Interviewer: A phenylalanine on a strand of this bacterial DUF4242 domain-containing protein sits among several hydrophobic side chains of an 88-residue minibinder.

The target is: MPLYIIERNFAEQLELDDHAVVSISKINGDVGVNWLFSFLSADKRKTYCLYEAKDPESIREAARRANVPADKIVEVSQAFGASMVALQAAGVAKVAA

The starting binder is: QRIEGSTVRILPYDDDTYLLVYRFTWHGITALVNEPFKKGERRVIDVEYDPDEDSVTIPLDRRRDLVITFDPETGRLRLRVEDRRRGQ

Here is the predicted structure of the unmutated complex.
């Protein structure tokens, strides 16, 4: 199955506690998508999620059931031997030396 | 700042599976990895950090790794999927 990065922008801070994680994972399983990884920005208003799914429509269905945004869905290409995906993560924390 | 604040949770998922949830903070960003697994199976979290490259490697499956690198010049994260080598 193809890999996708999903950018989600939240109007309010996202709380991703254990109950929410289980709930989202079950919704994903019902739709047939695999939630592999997420970053949550420092202000908790933006995520980049890595999914494995047959198509973007299944990702949108999972998002609808979970009541989360799916503002941008980008397919990740995989070249044999290595795949390079350049991502821009908004909300990168300010580096304090 | 390096990786800090890592936690592992094993949560009930359904009748015959658990959900493994690994959280960590890296450069002020919260990261989350989750994976369902069957009750009775052993699971070992194999998230590796490379301090020389400032990169985190997360196993996706038996053949693929996700590699995430922090670029201090731009403050951005880059992701790539690599084939896991056999027979080193």
């Amino acid at each position: 199955m193809p890999l996708y990065i999903i950018e989600r922008n939240f109007a309010e801070q996202l709380e991703l506690d254990d109950h929410a994680v289980v709930s989202i994972s079950k919704i994903n399983g019902d739709v047939g998508v695999n939630w592999l990884f997420s970053f949550l920005s420092a202000d908790k208003r933006k995520t980049y999620c890595l999914y494995e799914a047959k198509d973007p429509e299944s990702i949108r269905e999972a998002a609808r059931r979970a009541n989360v945004p799916a503002d941008k869905i980008v397919e990740v290409s995989q070249a044999f031997g290595a795949s390079m995906v350049a991502l821009q993560a908004a909300g990168v924390a300010k580096v304090a030396a | 700042q390096r990786i800090e604040g890592s936690t592992v949770r094993i949560l009930p998922y359904d009748d015959d599976t658990y959900l493994l949830v690994y959280r960590f903070t890296w450069h002020g960003i919260t990261a989350l990895v989750n994976e369902p697994f069957k009750k009775g199976e052993r699971r070992v979290i194999d998230v590796e950090y490379d301090p020389d490259e400032d990169s985190v490697t997360i196993p996706l499956d038996r053949r693929r790794d996700l590699v995430i690198t922090f670029d201090p010049e731009t403050g951005r994260l880059r992701l790539r999927v690599e084939d896991r080598r056999r027979g080193q």

What surrounds that ring?

Designer: It is target F37, on a strand with W35, L36 and F39, near a helix carrying D18, V22, S25 and K26. Every structure and binding outcome here is computed, and none is measured.

Interviewer: The first round swaps binder residues T30S/E73R. T30 pairs with the backbone of target L40, while E73, in a loop, has no lasting contact. What happens?

Designer: Computed binding goes up sharply, making this the incumbent, the design that further swaps build on. S30 keeps the pairing and also rests against target L40, which may help, though neither swap is tested alone.

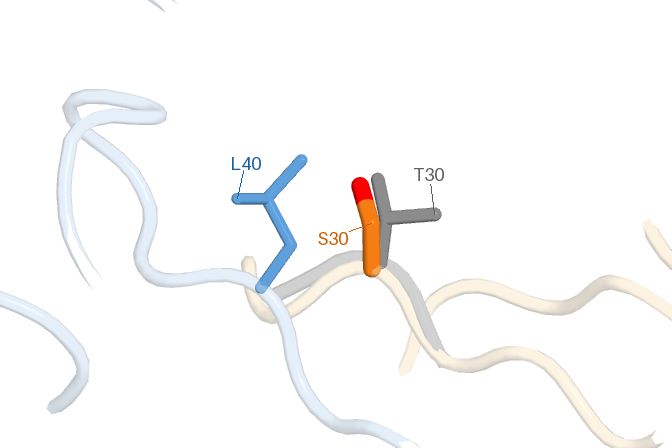
T30S beside target L40, with the old side chain gray, the new one orange and target residues blue. Throughout, dashed lines are the polar contacts of just the one model drawn; some don't hold up in repeat predictions, and the text doesn't count them.

Interviewer: And Y13A/D83Q? Y13 lies against target S25 and K26 and hydrogen-bonds to their backbones; D83 has no stable partner.

Designer: It is predicted to bind far worse. A13 keeps only a backbone bond to target K26, and the binder shifts. The tyrosine probably anchors it against the helix.

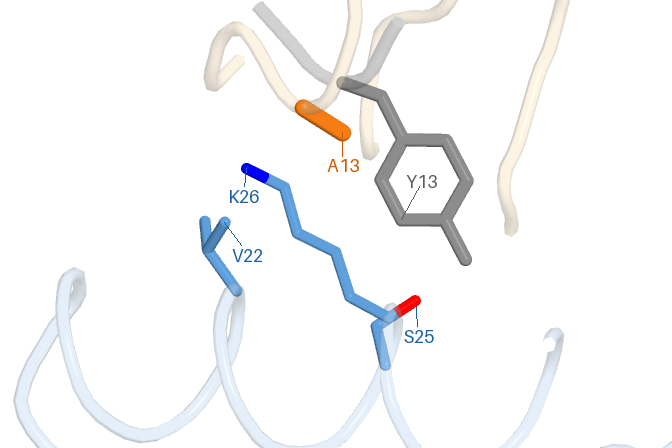
Y13A with target V22, S25 and K26.

Interviewer: What about V44T/D83P, where neither old residue steadily touches the target?

Designer: The modelled interaction gets stronger, and both stay. Binder Y13 gains a hydrogen bond to target S25, but neither new residue makes steady contact, so the cause is unclear.

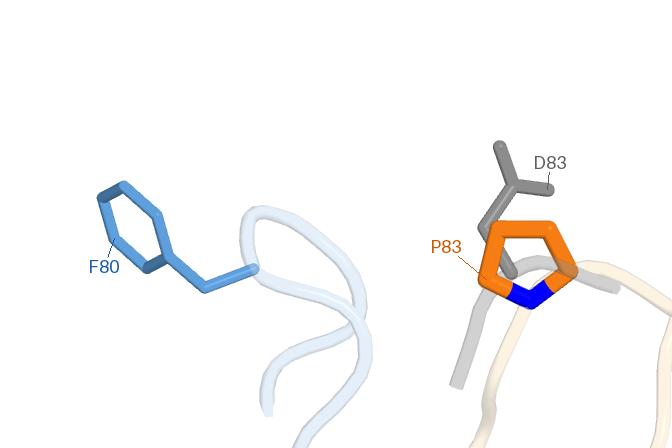
D83P near target F80.

Interviewer: Next is P12G/L77I. P12 grazes target V22; L77 meets target F39 and pairs with L87's backbone.

Designer: Computed binding goes down. Those contacts survive, but binder Y13 loses hydrogen bonds. Glycine may loosen the strand beside it.

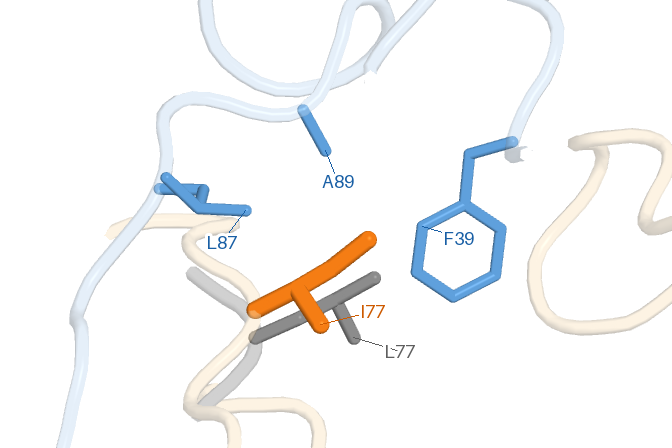
L77I with target F39, L87 and A89.

Interviewer: R23W/R80K? R23 forms a salt bridge with target D18 and bonds to L16's backbone; R80 touches target A82.

Designer: The modelled interaction gets much weaker. The binder moves, with W23 against target L16 and K80 against target G81. Tryptophan cannot replace the charge pairing, a likely cost.

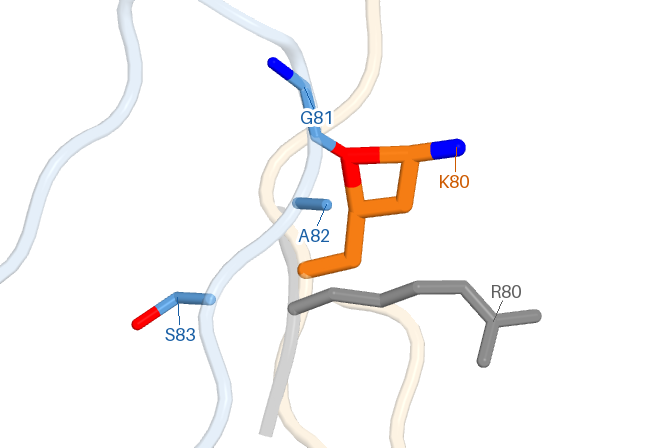
R80K with target G81, A82 and S83.

Interviewer: Take L11F/D14T/I29A/L66F. On the target, L11 covers D18 and V22, D14 brushes K26, I29 meets F39 and A89, and L66 meets F37 and L50.

Designer: Predicted binding drops steeply. F66 adds target I5, but A29 loses target A89, and binder Y13 loses hydrogen bonds. A looser hold on the helix may matter, though no single swap can be blamed.

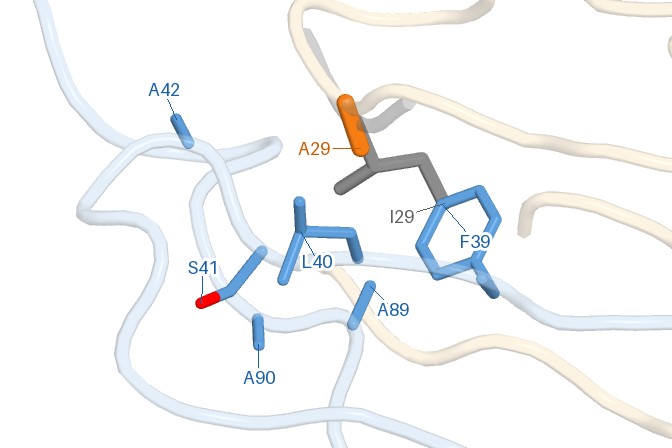
I29A with target F39, L40, A89 and their neighbours.

Interviewer: How does D14N/L19Y fare? D14 skims target K26, and L19 nestles against target V21, V22 and S25.

Designer: It is predicted to bind far worse. No reliable arrangement emerges, so new contacts are unknown. Tyrosine may be too bulky against the helix.

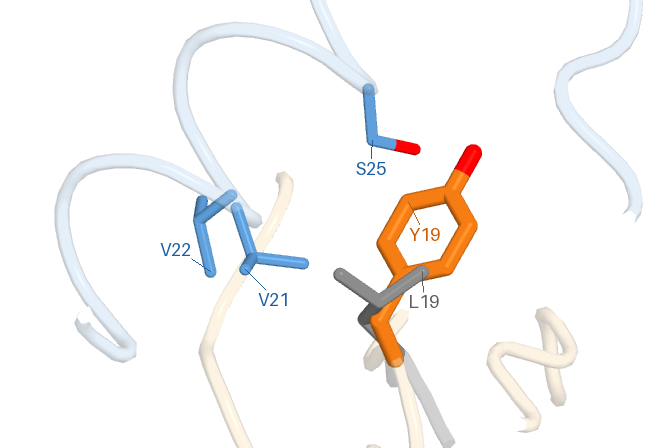
L19Y laid onto the earlier design's pose, with target V21, V22 and S25.

Interviewer: Then D14E/N34E/I58T/I68V. D14 grazes target K26, N34 touches target W35 and bonds to its backbone, and both isoleucines meet target F37, with I68 also reaching target F39.

Designer: Computed binding falls a long way, and the binder's placement is uncertain. Smaller side chains around target F37 plausibly bury it less well, but the added charge could also contribute.

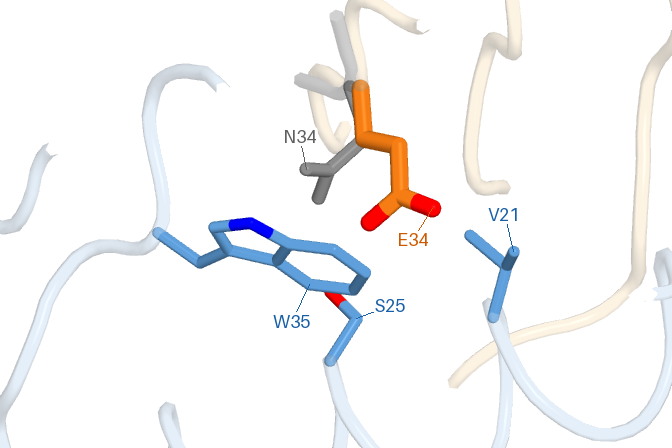
N34E laid onto the earlier design's pose, with target V21, S25 and W35.

Interviewer: R64N/V81N? R64 makes a salt bridge with target E52; V81 touches target L3 and pairs with G81's backbone.

Designer: The modelled interaction weakens greatly, leaving no trustworthy pose. Giving up a charge pair and a nonpolar contact together is a likely reason.

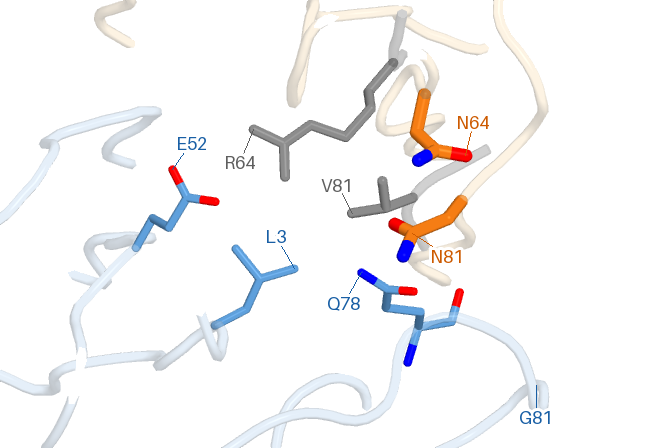
V81N and R64N with target L3, E52, Q78 and G81.

Interviewer: Consider I29V/L77F. Both old residues touch target F39; I29 also meets target A89, and L77 pairs with target L87.

Designer: This is predicted to bind better and becomes the incumbent. Those contacts persist, F77 reaches target A89, and binder L79 gains a backbone bond to target V85. The ring may fill this hydrophobic patch more completely.

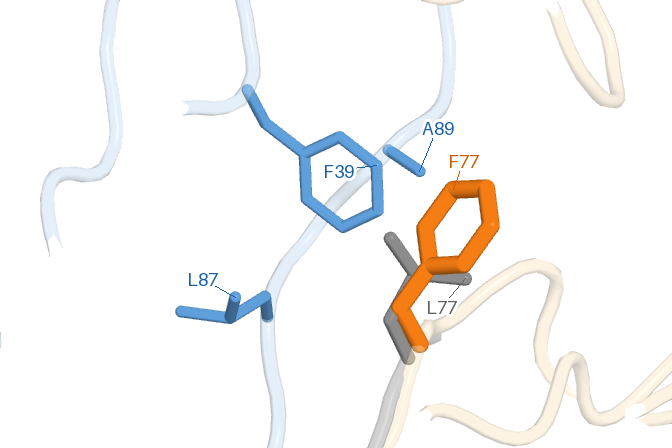
L77F with target F39, L87 and A89.

Interviewer: What of R23Y/L66F? R23 holds target D18 and L16's backbone, while L66 lies against target F37 and L50.

Designer: Computed binding goes down sharply. F66 keeps leucine's partners, but Y23 only brushes target D18 and V21. Again, the missing salt bridge is a suspect.

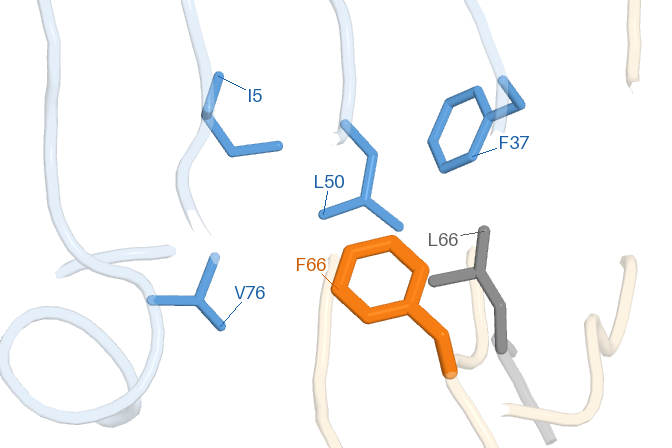
L66F with target I5, F37, L50 and V76.

Interviewer: L11Y/L60V? L11 rests on target D18 and V22, and L60 on target L36.

Designer: The pair is predicted to bind much worse. Y11 adds a hydrogen bond to target D18 and V60 reaches target L3, but binder D61 now sits near target E52. Repulsion between those acids may outweigh the gains.

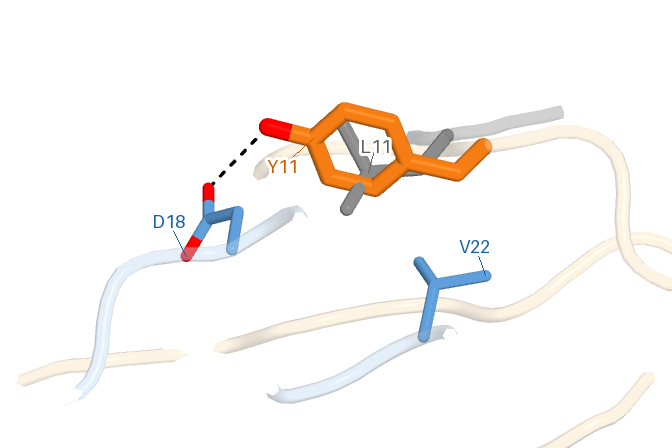
L11Y with target D18 and V22.

Interviewer: Now L19V/E82Q. L19 contacts target V21, V22 and S25; E82 skims target G81.

Designer: The modelled interaction gets far weaker. V19 merely grazes target S25, and Q82 brushes target F80 and G81. Valine seems too short where tyrosine may be too large.

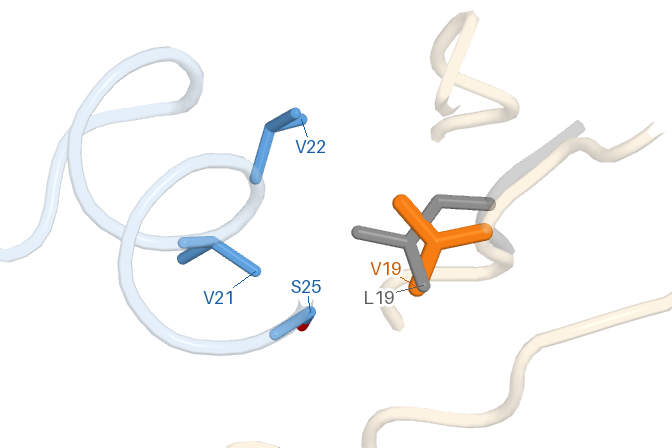
L19V with target V21, V22 and S25.

Interviewer: And L66Y/P83L? L66 meets target F37 and L50; P83 has no regular partner.

Designer: Predicted binding goes down. Y66 adds a bond to target L36's backbone and L83 reaches target F80, but binder R76, F77 and L79 lose packing on target L87 or A89. The additions may unsettle that binder strand.

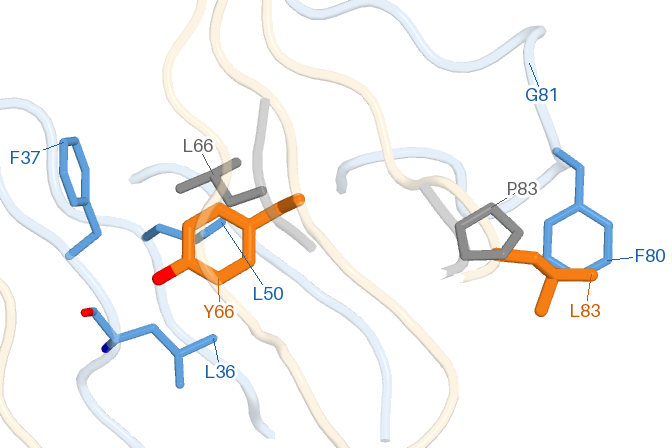
L66Y and P83L with target L36, F37, L50, F80 and G81.

Interviewer: L60F/V81D? L60 sits on target L36, and V81 lightly touches target L3, G81 and S83.

Designer: Computed binding falls heavily. The binder shifts: F60 meets target L3 and E52, D81 grazes target F80, and binder R64 loses its salt bridge. The ring may crowd out that pairing.

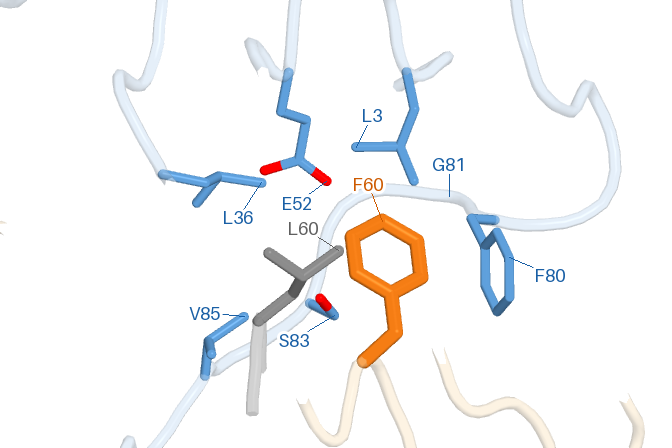
L60F with the old binder laid onto the new pose, among target residues including L3, L36, E52 and F80.

Interviewer: How about L32H/I58Y? L32 touches target V21 and W35 and pairs with S38; I58 meets target F37.

Designer: It is predicted to bind far worse. H32 keeps those contacts, but Y58 only skims target L36, and binder R23 loses its salt bridge. Polar histidine may suit this site poorly, and tyrosine may not fit beside target F37.

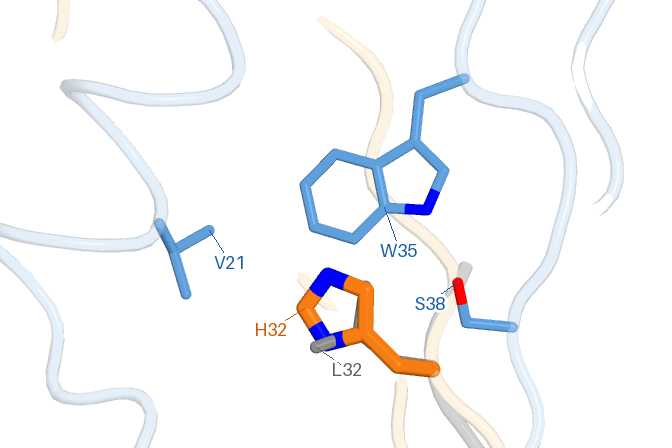
L32H with target V21, W35 and S38.

Interviewer: Next, S6A/E35R/K38R/R76E. Of these, only R76 has steady contacts, touching target L87 and hydrogen-bonding to Q88.

Designer: The modelled interaction gets stronger, and the swaps are kept. R35 lies against target L36 and bonds to its backbone, E76 touches target A86, and binder L79 and V81 gain packing. A6 and R38 make no lasting contact. Arginine's reach may extend the hold on the target strand, though its share is not isolated.

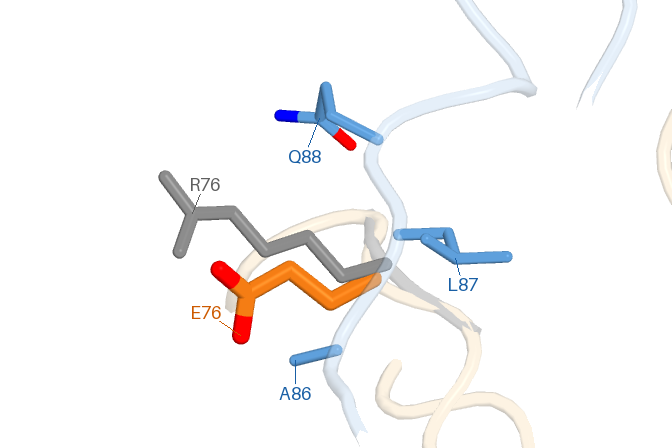
R76E with target A86, L87 and Q88.

Interviewer: Which design comes out best?

Designer: The one carrying S6A/I29V/T30S/E35R/K38R/V44T/E73R/R76E/L77F/D83P, predicted to bind far better than the start, with a confidently modelled interface.

Its sequence is: QRIEGATVRILPYDDDTYLLVYRFTWHGVSALVNRPFRKGERRTIDVEYDPDEDSVTIPLDRRRDLVITFDPRTGEFRLRVEPRRRGQ

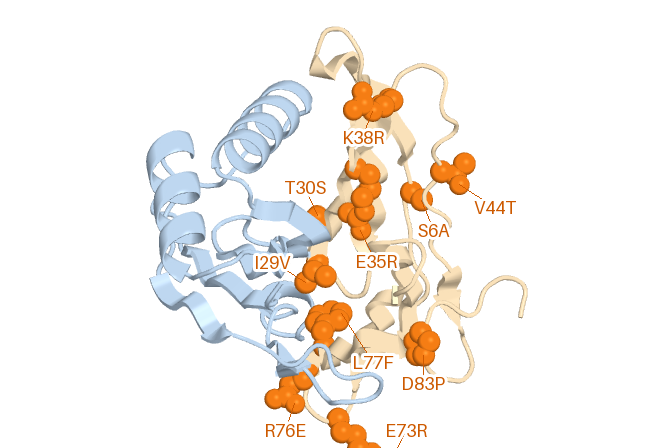
The final complex, target pale blue and binder pale orange, with side chains that differ from the start as orange spheres.

Interviewer: So what does this target want from a binder?

Designer: The predictions favor backbone pairing along two stretches: binder S30 and L32 with target L40 and S38, and binder F77, L79 and V81 with the target from G81 to L87. Around target F37 they favor aliphatic I58, L66 and I68, and beside target F39, V29 and aromatic F77. Against the target helix, they favor Y13 for its ring and hydrogen bonds, with leucines at binder positions 11, 19 and 32. Arginines supply polar contacts: R9 and R23 to target D18, R64 to target E52, and R35 to target L36's backbone.

They disfavor aromatics at binder positions 11, 19, 23, 58, 60 and 66, shortening Y13 or L19, polar replacements for V81, and acids near target E52. Because the swaps always come in groups, each preference remains an inference.